Helical minibinder against a phosphopantetheine-binding protein: substitutions at the helix and loop site

This site sets a mixed chemical problem. Its middle is greasy, with two phenylalanines and a few aliphatic side chains that a binder can cover only with well-fitted nonpolar groups. Around that patch lies a ring of acids, which should favor positive charge and repel negative charge. Between the two runs a polar loop, rich in glycine, with a glutamine and a serine that can hydrogen-bond but offer little to grip. A binder has to satisfy all three surfaces at once, from one rigid scaffold.

The target is a phosphopantetheine-binding protein from Actinomycetes, possibly one domain of a longer chain. In proteins of this family, a conserved serine carries the phosphopantetheine arm. All the structures and outcomes described here were computed, not measured, and whether any of these designs really binds is unknown.

Target sequence: MTVGRLSSDSATALPDTVREIWNDVLGVTGASSQTFFELGGQSISAVRITARVEEELGVEVGLGDLFEDPDLDAFVAIVSRAADARGTRTTDR

Starting binder, 93 residues: SSSAASLSFEEADDLIEILNDRAEEVERELEEAKARGASSEEIERLRVALKNVKSNIILFRYLREMARSGPASRIRISAVDPEEFEEEYRALV

This is the structural model for those sequences.
């Protein structure tokens, strides 16, 4: 670990974990700016992605978040915001 | 704990609405790209996205119909084998 002290382990590893899940489920082998549906995303792919995100990161995201057809960077941002809201539930009004 | 693969009929209808809205948006983007003489690569990306959005709409309509015909009051996505079902469903699109 080359970064400074961590206040939350999943927060510092989160983007890398989300990218690994996305690439694995959607079959991406390199850098890509394609969206979920451009990459052949299906409802089952969305179920697999959201289930793994919850299992590995403890972050709940919905199928609708993928059906809005994000690219990877947008999806990382969606998961990051959901992770922040989980940790600060009462402050995102 | 709720599963993303287990939806009420209302939740499934909300997702179908998201997908329909996205399909309309991609259709509009595709027509605009054609009108401005966009590259064949951009046009093909948009065609792929549109096809995938529409196949997901068909899948959710199918799952709703199957659940409505049985005793279940919920829709279960994870009960479908994605590899076998995806090929058959793609033939309908």
């Amino acid at each position: 670990m080359t970064v400074g002290r961590l206040s939350s382990d999943s927060a510092t590893a989160l983007p890398d974990t989300v990218r690994e899940i996305w690439n694995d489920v959607l079959g991406v082998t390199g850098a890509s700016s394609q969206t979920f549906f451009e990459l052949g995303g299906q409802s089952i792919s969305a179920v697999r992605i959201t289930a793994r995100v919850e299992e590995e990161l403890g972050v709940e995201v919905g199928l609708g978040d993928l059906f809005e057809d994000p690219d990877l960077d947008a999806f990382v941002a969606i998961v990051s915001r959901a992770a922040d809201a989980r940790g600060t539930r009462t402050t995102d009004r | 704990s709720s599963s993303a693969a287990s939806l009420s009929f209302e939740e499934a209808d909300d997702l179908i609405e998201i997908l329909n809205d996205r399909a309309e948006e991609v259709e509009r983007e595709l027509e605009e790209a054609k009108a401005r003489g966009a590259s064949s690569e951009e046009i093909e990306r948009l065609r792929v996205a549109l096809k995938n959005v529409k196949s997901n709409i068909i899948l959710f309509r199918y799952l709703r119909e199957m659940a409505r015909s049985g005793p279940a009051s919920r829709i279960r996505i994870s009960a479908v084998d994605p590899e076998e079902f995806e090929e058959e469903y793609r033939a309908l699109v």

On the target, the greasy patch is made of F37, I44, V47, L63 and F67; the acids are E38, E54, E60, E68 and D69; the polar loop holds G40, G41 and Q42 and leads into S43. The starting binder was modelled with two helices across this surface. From its first helix, L15, I18 and L19 covered L63 and F67, with L19 also reaching F37, while R22 formed a salt bridge with target D69. From its second helix, R45 paired with target E38, A49 and V53 lay against F37, N52 hydrogen-bonded to the backbone of F37, and F60 packed against S43 and F67. A loop residue, I77, covered V47. Each trial below made one substitution in the current lead, the best design up to that point.

Trial 1 tested N56T, in the binder's second helix. The change was predicted to strengthen binding, and N56T became the current lead. N56 had packed against target Q42 and hydrogen-bonded to the backbone of S43. T56 gave up that hydrogen bond and packed against S43 and F67 instead, while the neighboring N52 gained contact with Q42. A likely reason is that threonine's methyl group suits greasy F67 better than asparagine's wholly polar end.

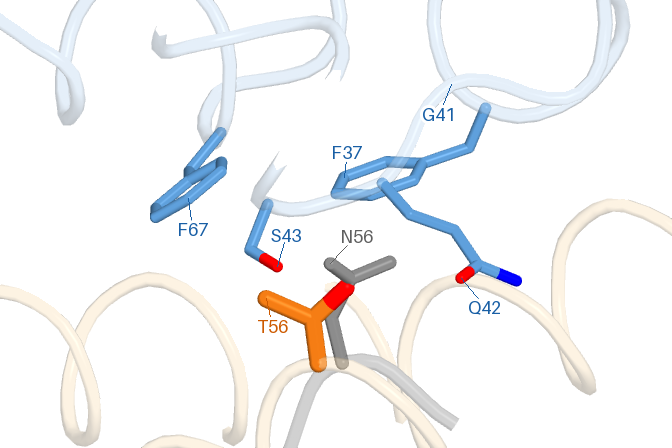
Close-up of N56T with target residues F37, G41, Q42, S43 and F67; the old side chain is gray, the new one orange and the target blue. Each close-up shows one of several predicted models, with close polar atoms joined by dashes; the text follows the consensus of the predictions, so the two can differ.

Trial 2 tested V80T, near the third helix. The model ranked it level with the current lead, which stayed in place. V80 had only grazed target I44, and T80 made no lasting contact with the target at all. With so little at stake in the interface, swapping a nonpolar side chain for a polar one of similar size probably had little to act on.

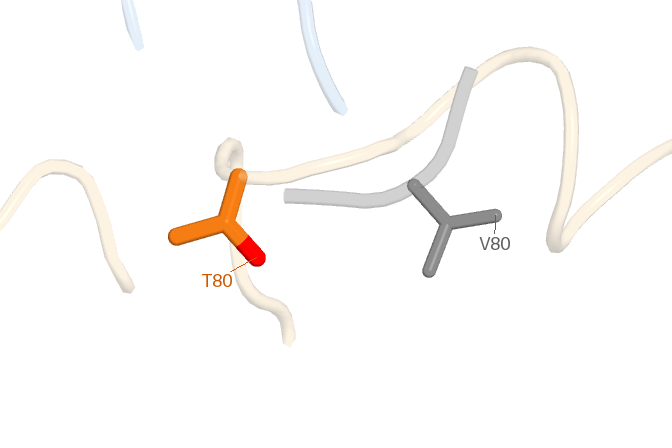
Close-up of V80T, with the old binder laid onto the new pose; no target residue is close enough to be drawn.

Trial 3 tested P82I, in the third helix. This variant was less likely to bind, by the model, and was not kept. On contacts at the position alone, it looked like an improvement: P82 had only brushed target I44, whereas I82 packed firmly against both S43 and I44. Elsewhere, however, the binder's I77 lost its packing on V47. The larger side chain may have gained its own contact at the expense of that one.

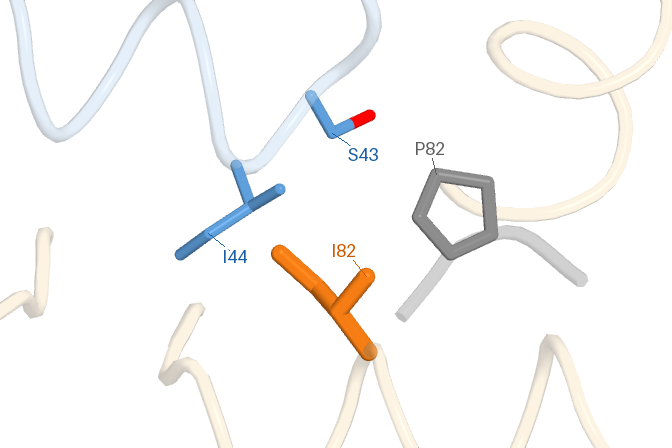
Close-up of P82I, with the old binder laid onto the new pose and target residues S43 and I44.

Trial 4 tested L15I, in the first helix. It ranked lower than the current lead and was dropped. Both L15 and I15 packed against target L63 and F67, so the position kept its partners. The losses were in the second helix, where N52 let go of Q42 and T56 of S43. Leucine and isoleucine are equally greasy and equal in size, so the difference may lie in their shape, though the contacts do not prove it.

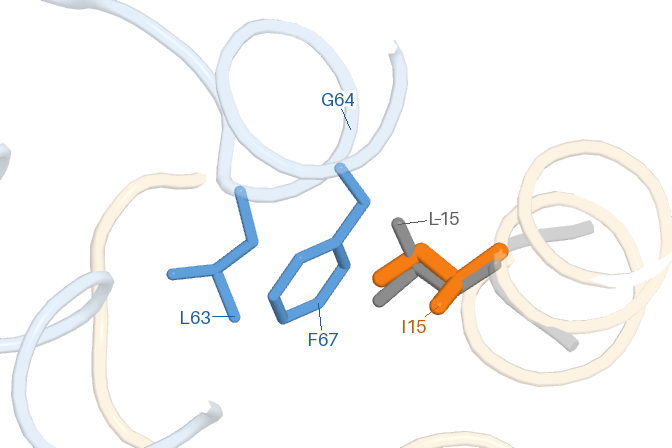
Close-up of L15I with target residues L63, G64 and F67.

Trial 5 tested A67L, in the second helix but away from the target. It was predicted to bind better, and the current lead now carried N56T and A67L. Neither A67 nor L67 had a steady contact with the target. The one recorded gain was at a distance, where the binder's P82 now packed on I44. A larger nonpolar side chain may have helped the binder hold its own shape, but the interface contacts do not show this.

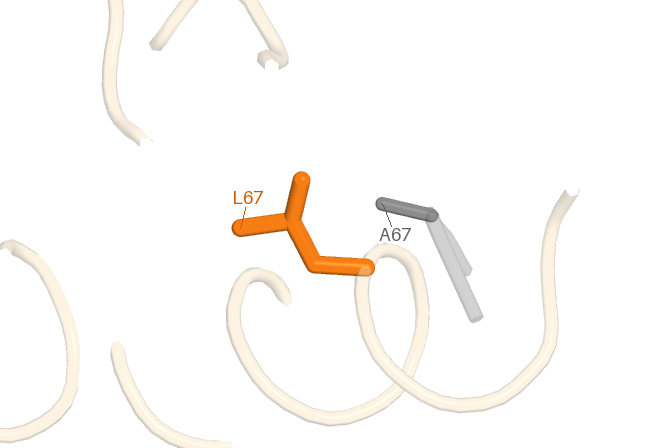
Close-up of A67L; no target residue is close enough to be drawn.

Trial 6 tested V53A, in the middle of the second helix. Its predicted binding was about equal to that of the current lead, so V53 stayed. Both side chains packed against target F37. Around them, R22 gained contact with E68 and V48 with E38, while P82 lost I44. Alanine is smaller but still nonpolar, which may be all that this spot beside F37 requires.

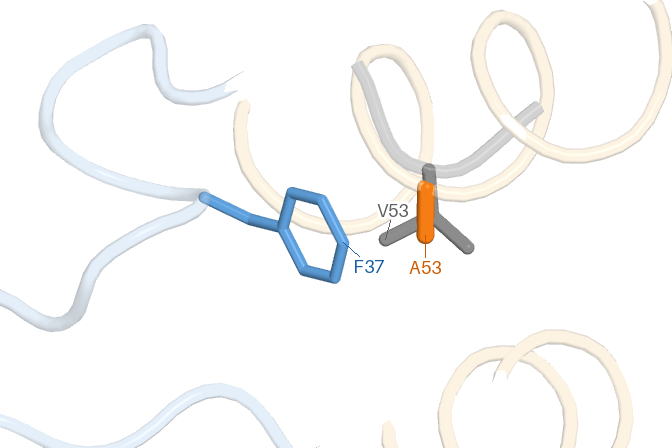
Close-up of V53A with target residue F37.

Trial 7 tested L46N, on the second helix. The model saw no real difference in binding, and the substitution was not carried forward. L46 had only a marginal contact with target E38, and N46 had the same. P82 again lost its packing on I44, with no matching drop in rank. The position probably sits too far out for the change from greasy to polar to matter much.

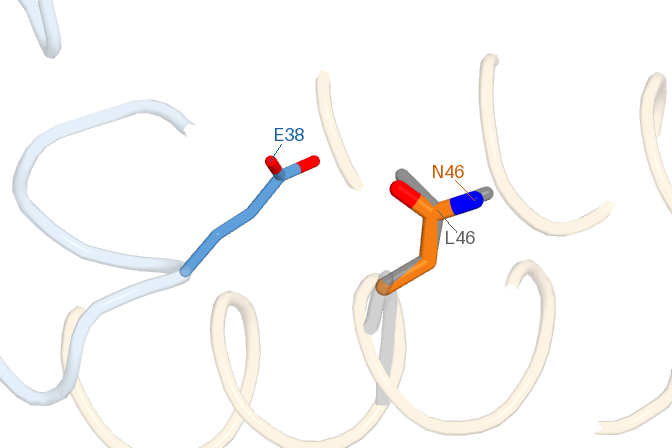
Close-up of L46N with target residue E38.

Trial 8 tested L19E, on the first helix. Binding was predicted to weaken severely, and the current lead was unchanged. L19 had packed against both phenylalanines of the patch, F37 and F67. With E19, the model could no longer settle on a trustworthy placement of the binder, so there are no new contacts to compare. The likely cause is a negative charge put where the target offers aromatic rings, with acids close by.

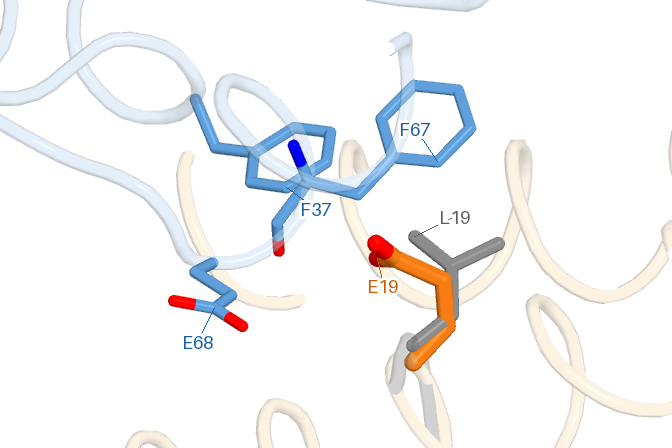
Close-up of L19E, with the variant laid onto the earlier design's pose and target residues F37, F67 and E68.

Trial 9 tested A4F, in the loop before the first helix. It came out level with the current lead by prediction and was set aside. A4 had lightly touched target T50 and L63; F4 lightly touched V47 instead. P82 also lost I44. A large aromatic side chain can bury a good deal of surface, but only if it finds a place to settle, and here it seems not to have found one.

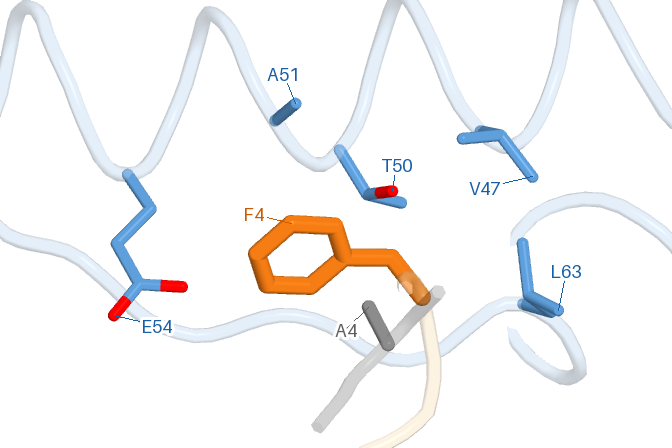
Close-up of A4F with target residues V47, T50, A51, E54 and L63.

Trial 10 tested N52H, in the second helix. Predicted binding hardly moved, and N52 was retained. N52 had hydrogen-bonded to the backbone of target F37 while packing on F37 and G40. H52 kept the packing but lost the hydrogen bond, and P82 lost I44. The retained packing may have made up for the missing hydrogen bond, which suggests that this bond was not decisive in the model.

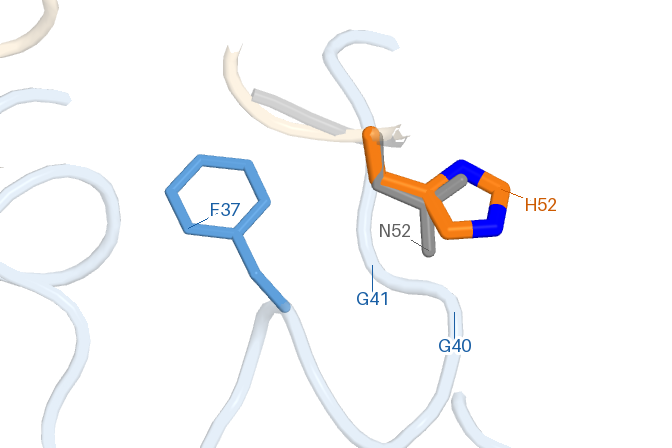
Close-up of N52H with target residues F37, G40 and G41.

Trial 11 tested R45E, near the start of the second helix. The variant was much less likely to bind, by the model, and was rejected. R45 had packed against target Q34 and E38. E45 stayed beside the same two residues, but that put one negative charge next to another at E38. I18, on the first helix, also lost its contact with E68. Repulsion between like charges is the plain explanation.

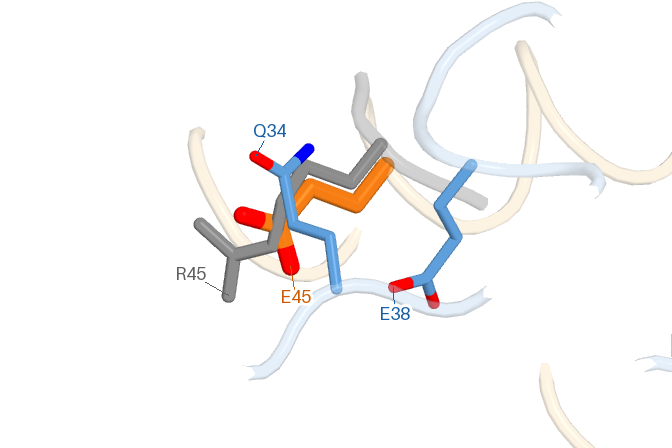
Close-up of R45E with target residues Q34 and E38.

Trial 12 tested Y89F, in the third helix. The ranking was essentially unchanged, and so was the current lead. Neither Y89 nor F89 had a steady contact with the target, and no other contact was seen to change. The substitution removes a hydroxyl group and keeps the ring, and with the target out of reach that probably made little difference.

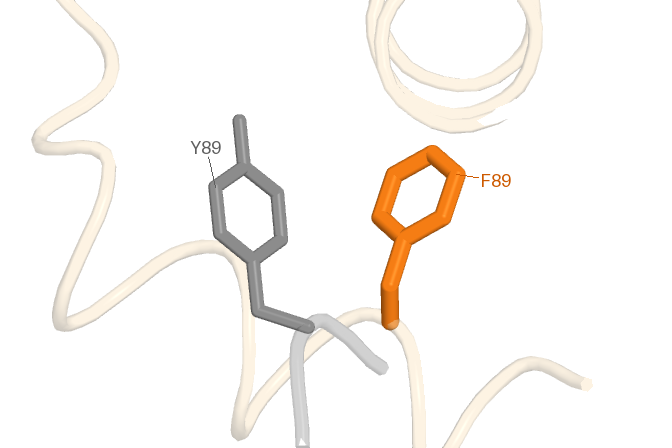
Close-up of Y89F, with the old binder laid onto the new pose; no target residue is close enough to be drawn.

Trial 13 tested L46Y, returning to the outer position on the second helix. By the model, it was neither more nor less likely to bind, and L46 remained. Y46 touched target E38 as lightly as L46 had, and P82 lost I44 once more. Asparagine had given the same result here, so this position appears indifferent to size and polarity alike.

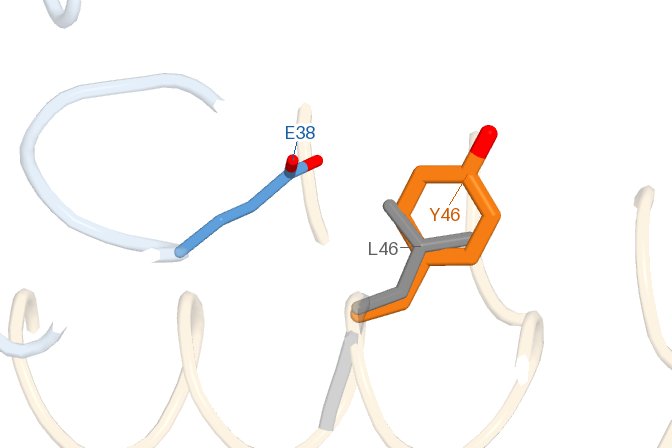
Close-up of L46Y with target residue E38.

Trial 14 tested T56S, at the position changed in the first trial. It was predicted to bind far worse, and T56 was kept. In the current lead, T56 packed against target F67. S56 lost that packing and gained hydrogen bonds to both the backbone and the side chain of S43. Serine lacks threonine's methyl group, so the nonpolar contact was probably worth more than the added polar ones. The drop is still larger than one lost contact would readily explain.

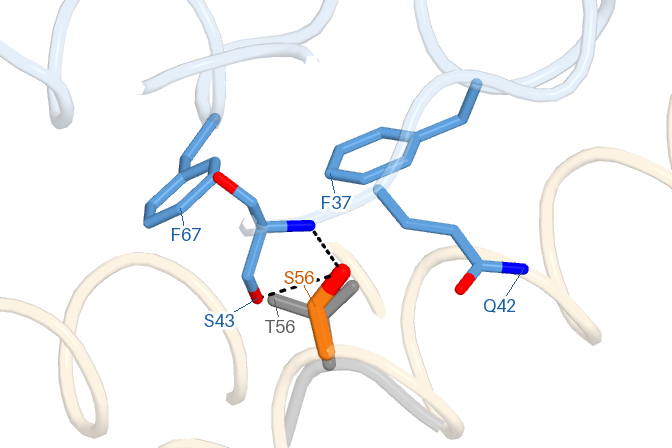
Close-up of T56S with target residues F37, Q42, S43 and F67.

Trial 15 tested L19M, at the first-helix position that faces both phenylalanines. It was predicted to bind about as well as the current lead, which was left as it was. M19 packed against target F37 and F67 just as L19 had. Methionine is nonpolar and similar in size to leucine, so it can plausibly do the same job, whereas the charged glutamate tried earlier could not.

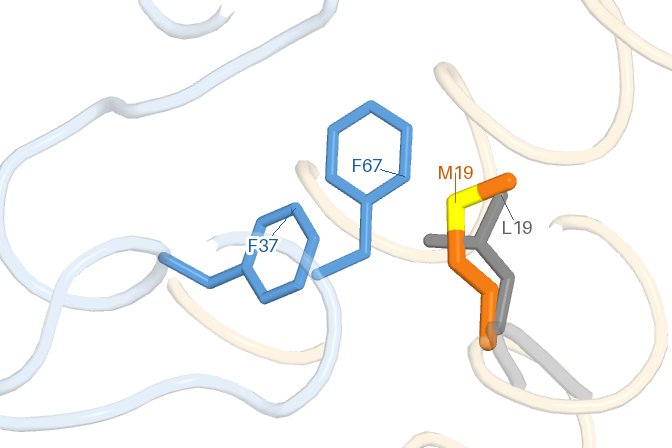
Close-up of L19M with target residues F37 and F67.

Trial 16 tested I77V, in the loop that covers target V47. Its rank was close to that of the current lead, and I77 stayed. Both I77 and V77 packed against V47. Valine is slightly smaller but just as nonpolar, and the loss of one carbon seems to have been tolerated.

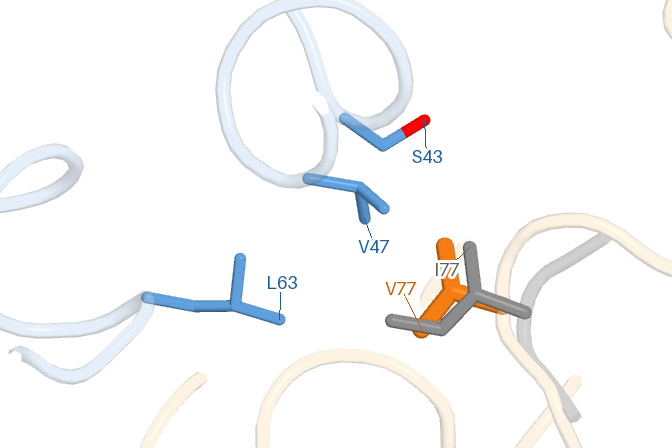
Close-up of I77V with target residues S43, V47 and L63.

Trial 17 tested A49L, in the second helix. This change was predicted to weaken binding, and A49 was retained. Both A49 and L49 packed against target F37 and E38. With leucine, T56 gained contact with F37, but R45 lost Q34 and N52 lost G40. The added bulk may have pushed the helix slightly away from its neighbors, so that a larger side chain brought no net gain.

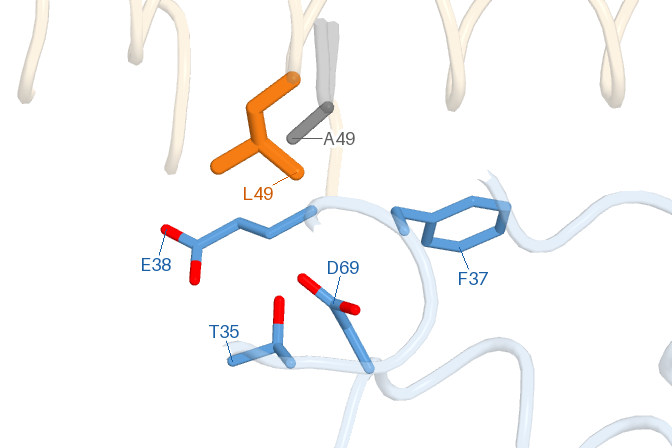
Close-up of A49L with target residues T35, F37, E38 and D69.

Trial 18 tested S55V, on the second helix beside the polar loop. It ranked higher, and the current lead now carried N56T, A67L and S55V. S55 had no steady contact with the target in the preceding lead, while V55 packed against Q42. The binder's E86, on the third helix, also gained a hydrogen bond to Q42. Valine's larger nonpolar surface probably gave the helix something to press against the glutamine.

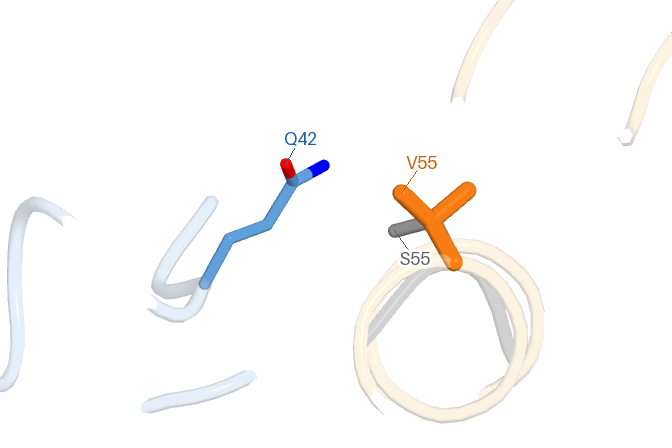
Close-up of S55V with target residue Q42.

Trial 19 tested V53A again, now with V55 in place. The prediction was once more a near tie, and V53 stayed. A53 kept the packing on target F37, and R22 gained contacts with F37 and E68. The same substitution had also made little difference before, which strengthens the inference that a small nonpolar side chain is enough here.

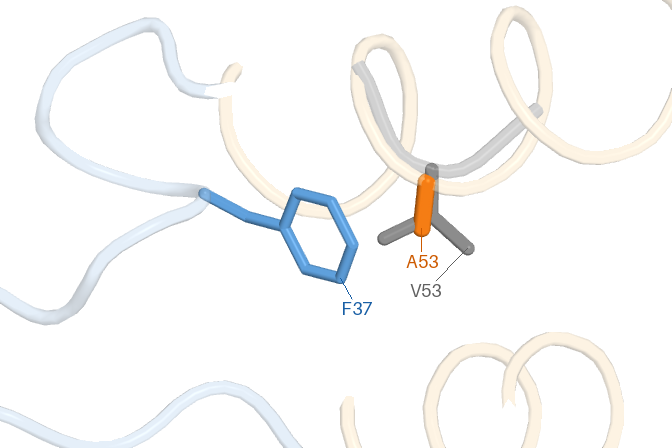
Close-up of V53A, tested in the later lead, with target residue F37.

The overall best design is therefore the starting binder with N56T/S55V/A67L. It is predicted to bind far better than the start, and the model places its interface with confidence.

Final binder: SSSAASLSFEEADDLIEILNDRAEEVERELEEAKARGASSEEIERLRVALKNVKVTIILFRYLREMLRSGPASRIRISAVDPEEFEEEYRALV

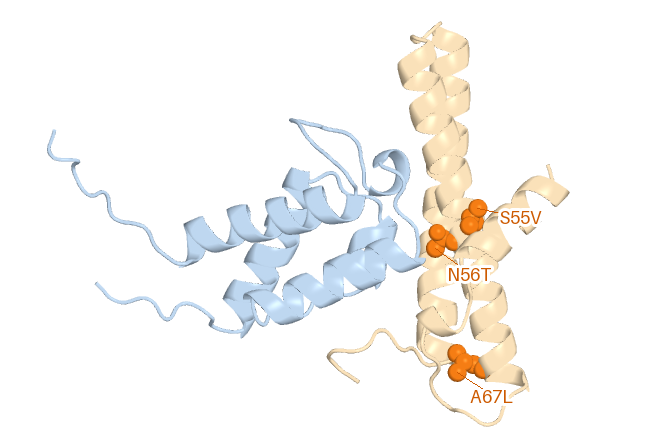
The whole final complex, with the target pale blue, the binder pale orange and the side chains that differ from the start as orange spheres.

What the predictions favor for this target is, first, a nonpolar core over F37 and F67. Binder position 19 carries much of it: leucine and methionine served equally well, and glutamate was ruinous. Position 15, over L63 and F67, favored leucine over isoleucine. Position 53 needs only something small and nonpolar against F37, and position 49 is best kept as alanine, since leucine there cost contacts nearby. F60 and I18 also pack on F67 in the final model, but neither was varied, so their importance is untested.

Position 56 favors threonine, which can pack on F67; asparagine and serine both ranked lower despite their hydrogen bonds to S43. Next to it, valine at 55 outranked serine by packing on Q42, a reminder that a polar target residue can still reward a nonpolar partner. At position 52, losing a hydrogen bond to the backbone of F37 made little difference while the packing remained.

At the acidic rim, the predictions favor positive charge. Arginine at 45 suits E38, and glutamate there was heavily penalized. R22 forms a salt bridge with D69 in the final model, which fits the same pattern, though it was never changed.

On the V47 and I44 side, isoleucine and valine were interchangeable at 77, while isoleucine at 82 ranked below proline even though it touched more of the target. The packing of P82 on I44 came and went in several trials without a clear change in rank, so it is a poor guide by itself. Positions 4, 46, 80 and 89 tolerated what was tried and offer little leverage. Position 67 is the exception among residues away from the target: leucine helped there, for reasons the contacts leave open.

Above all, the predictions favor avoiding acids against the phenylalanines or beside E38, and avoiding extra bulk where the helix already lies close. A new contact is worth having only if it does not cost an established one elsewhere.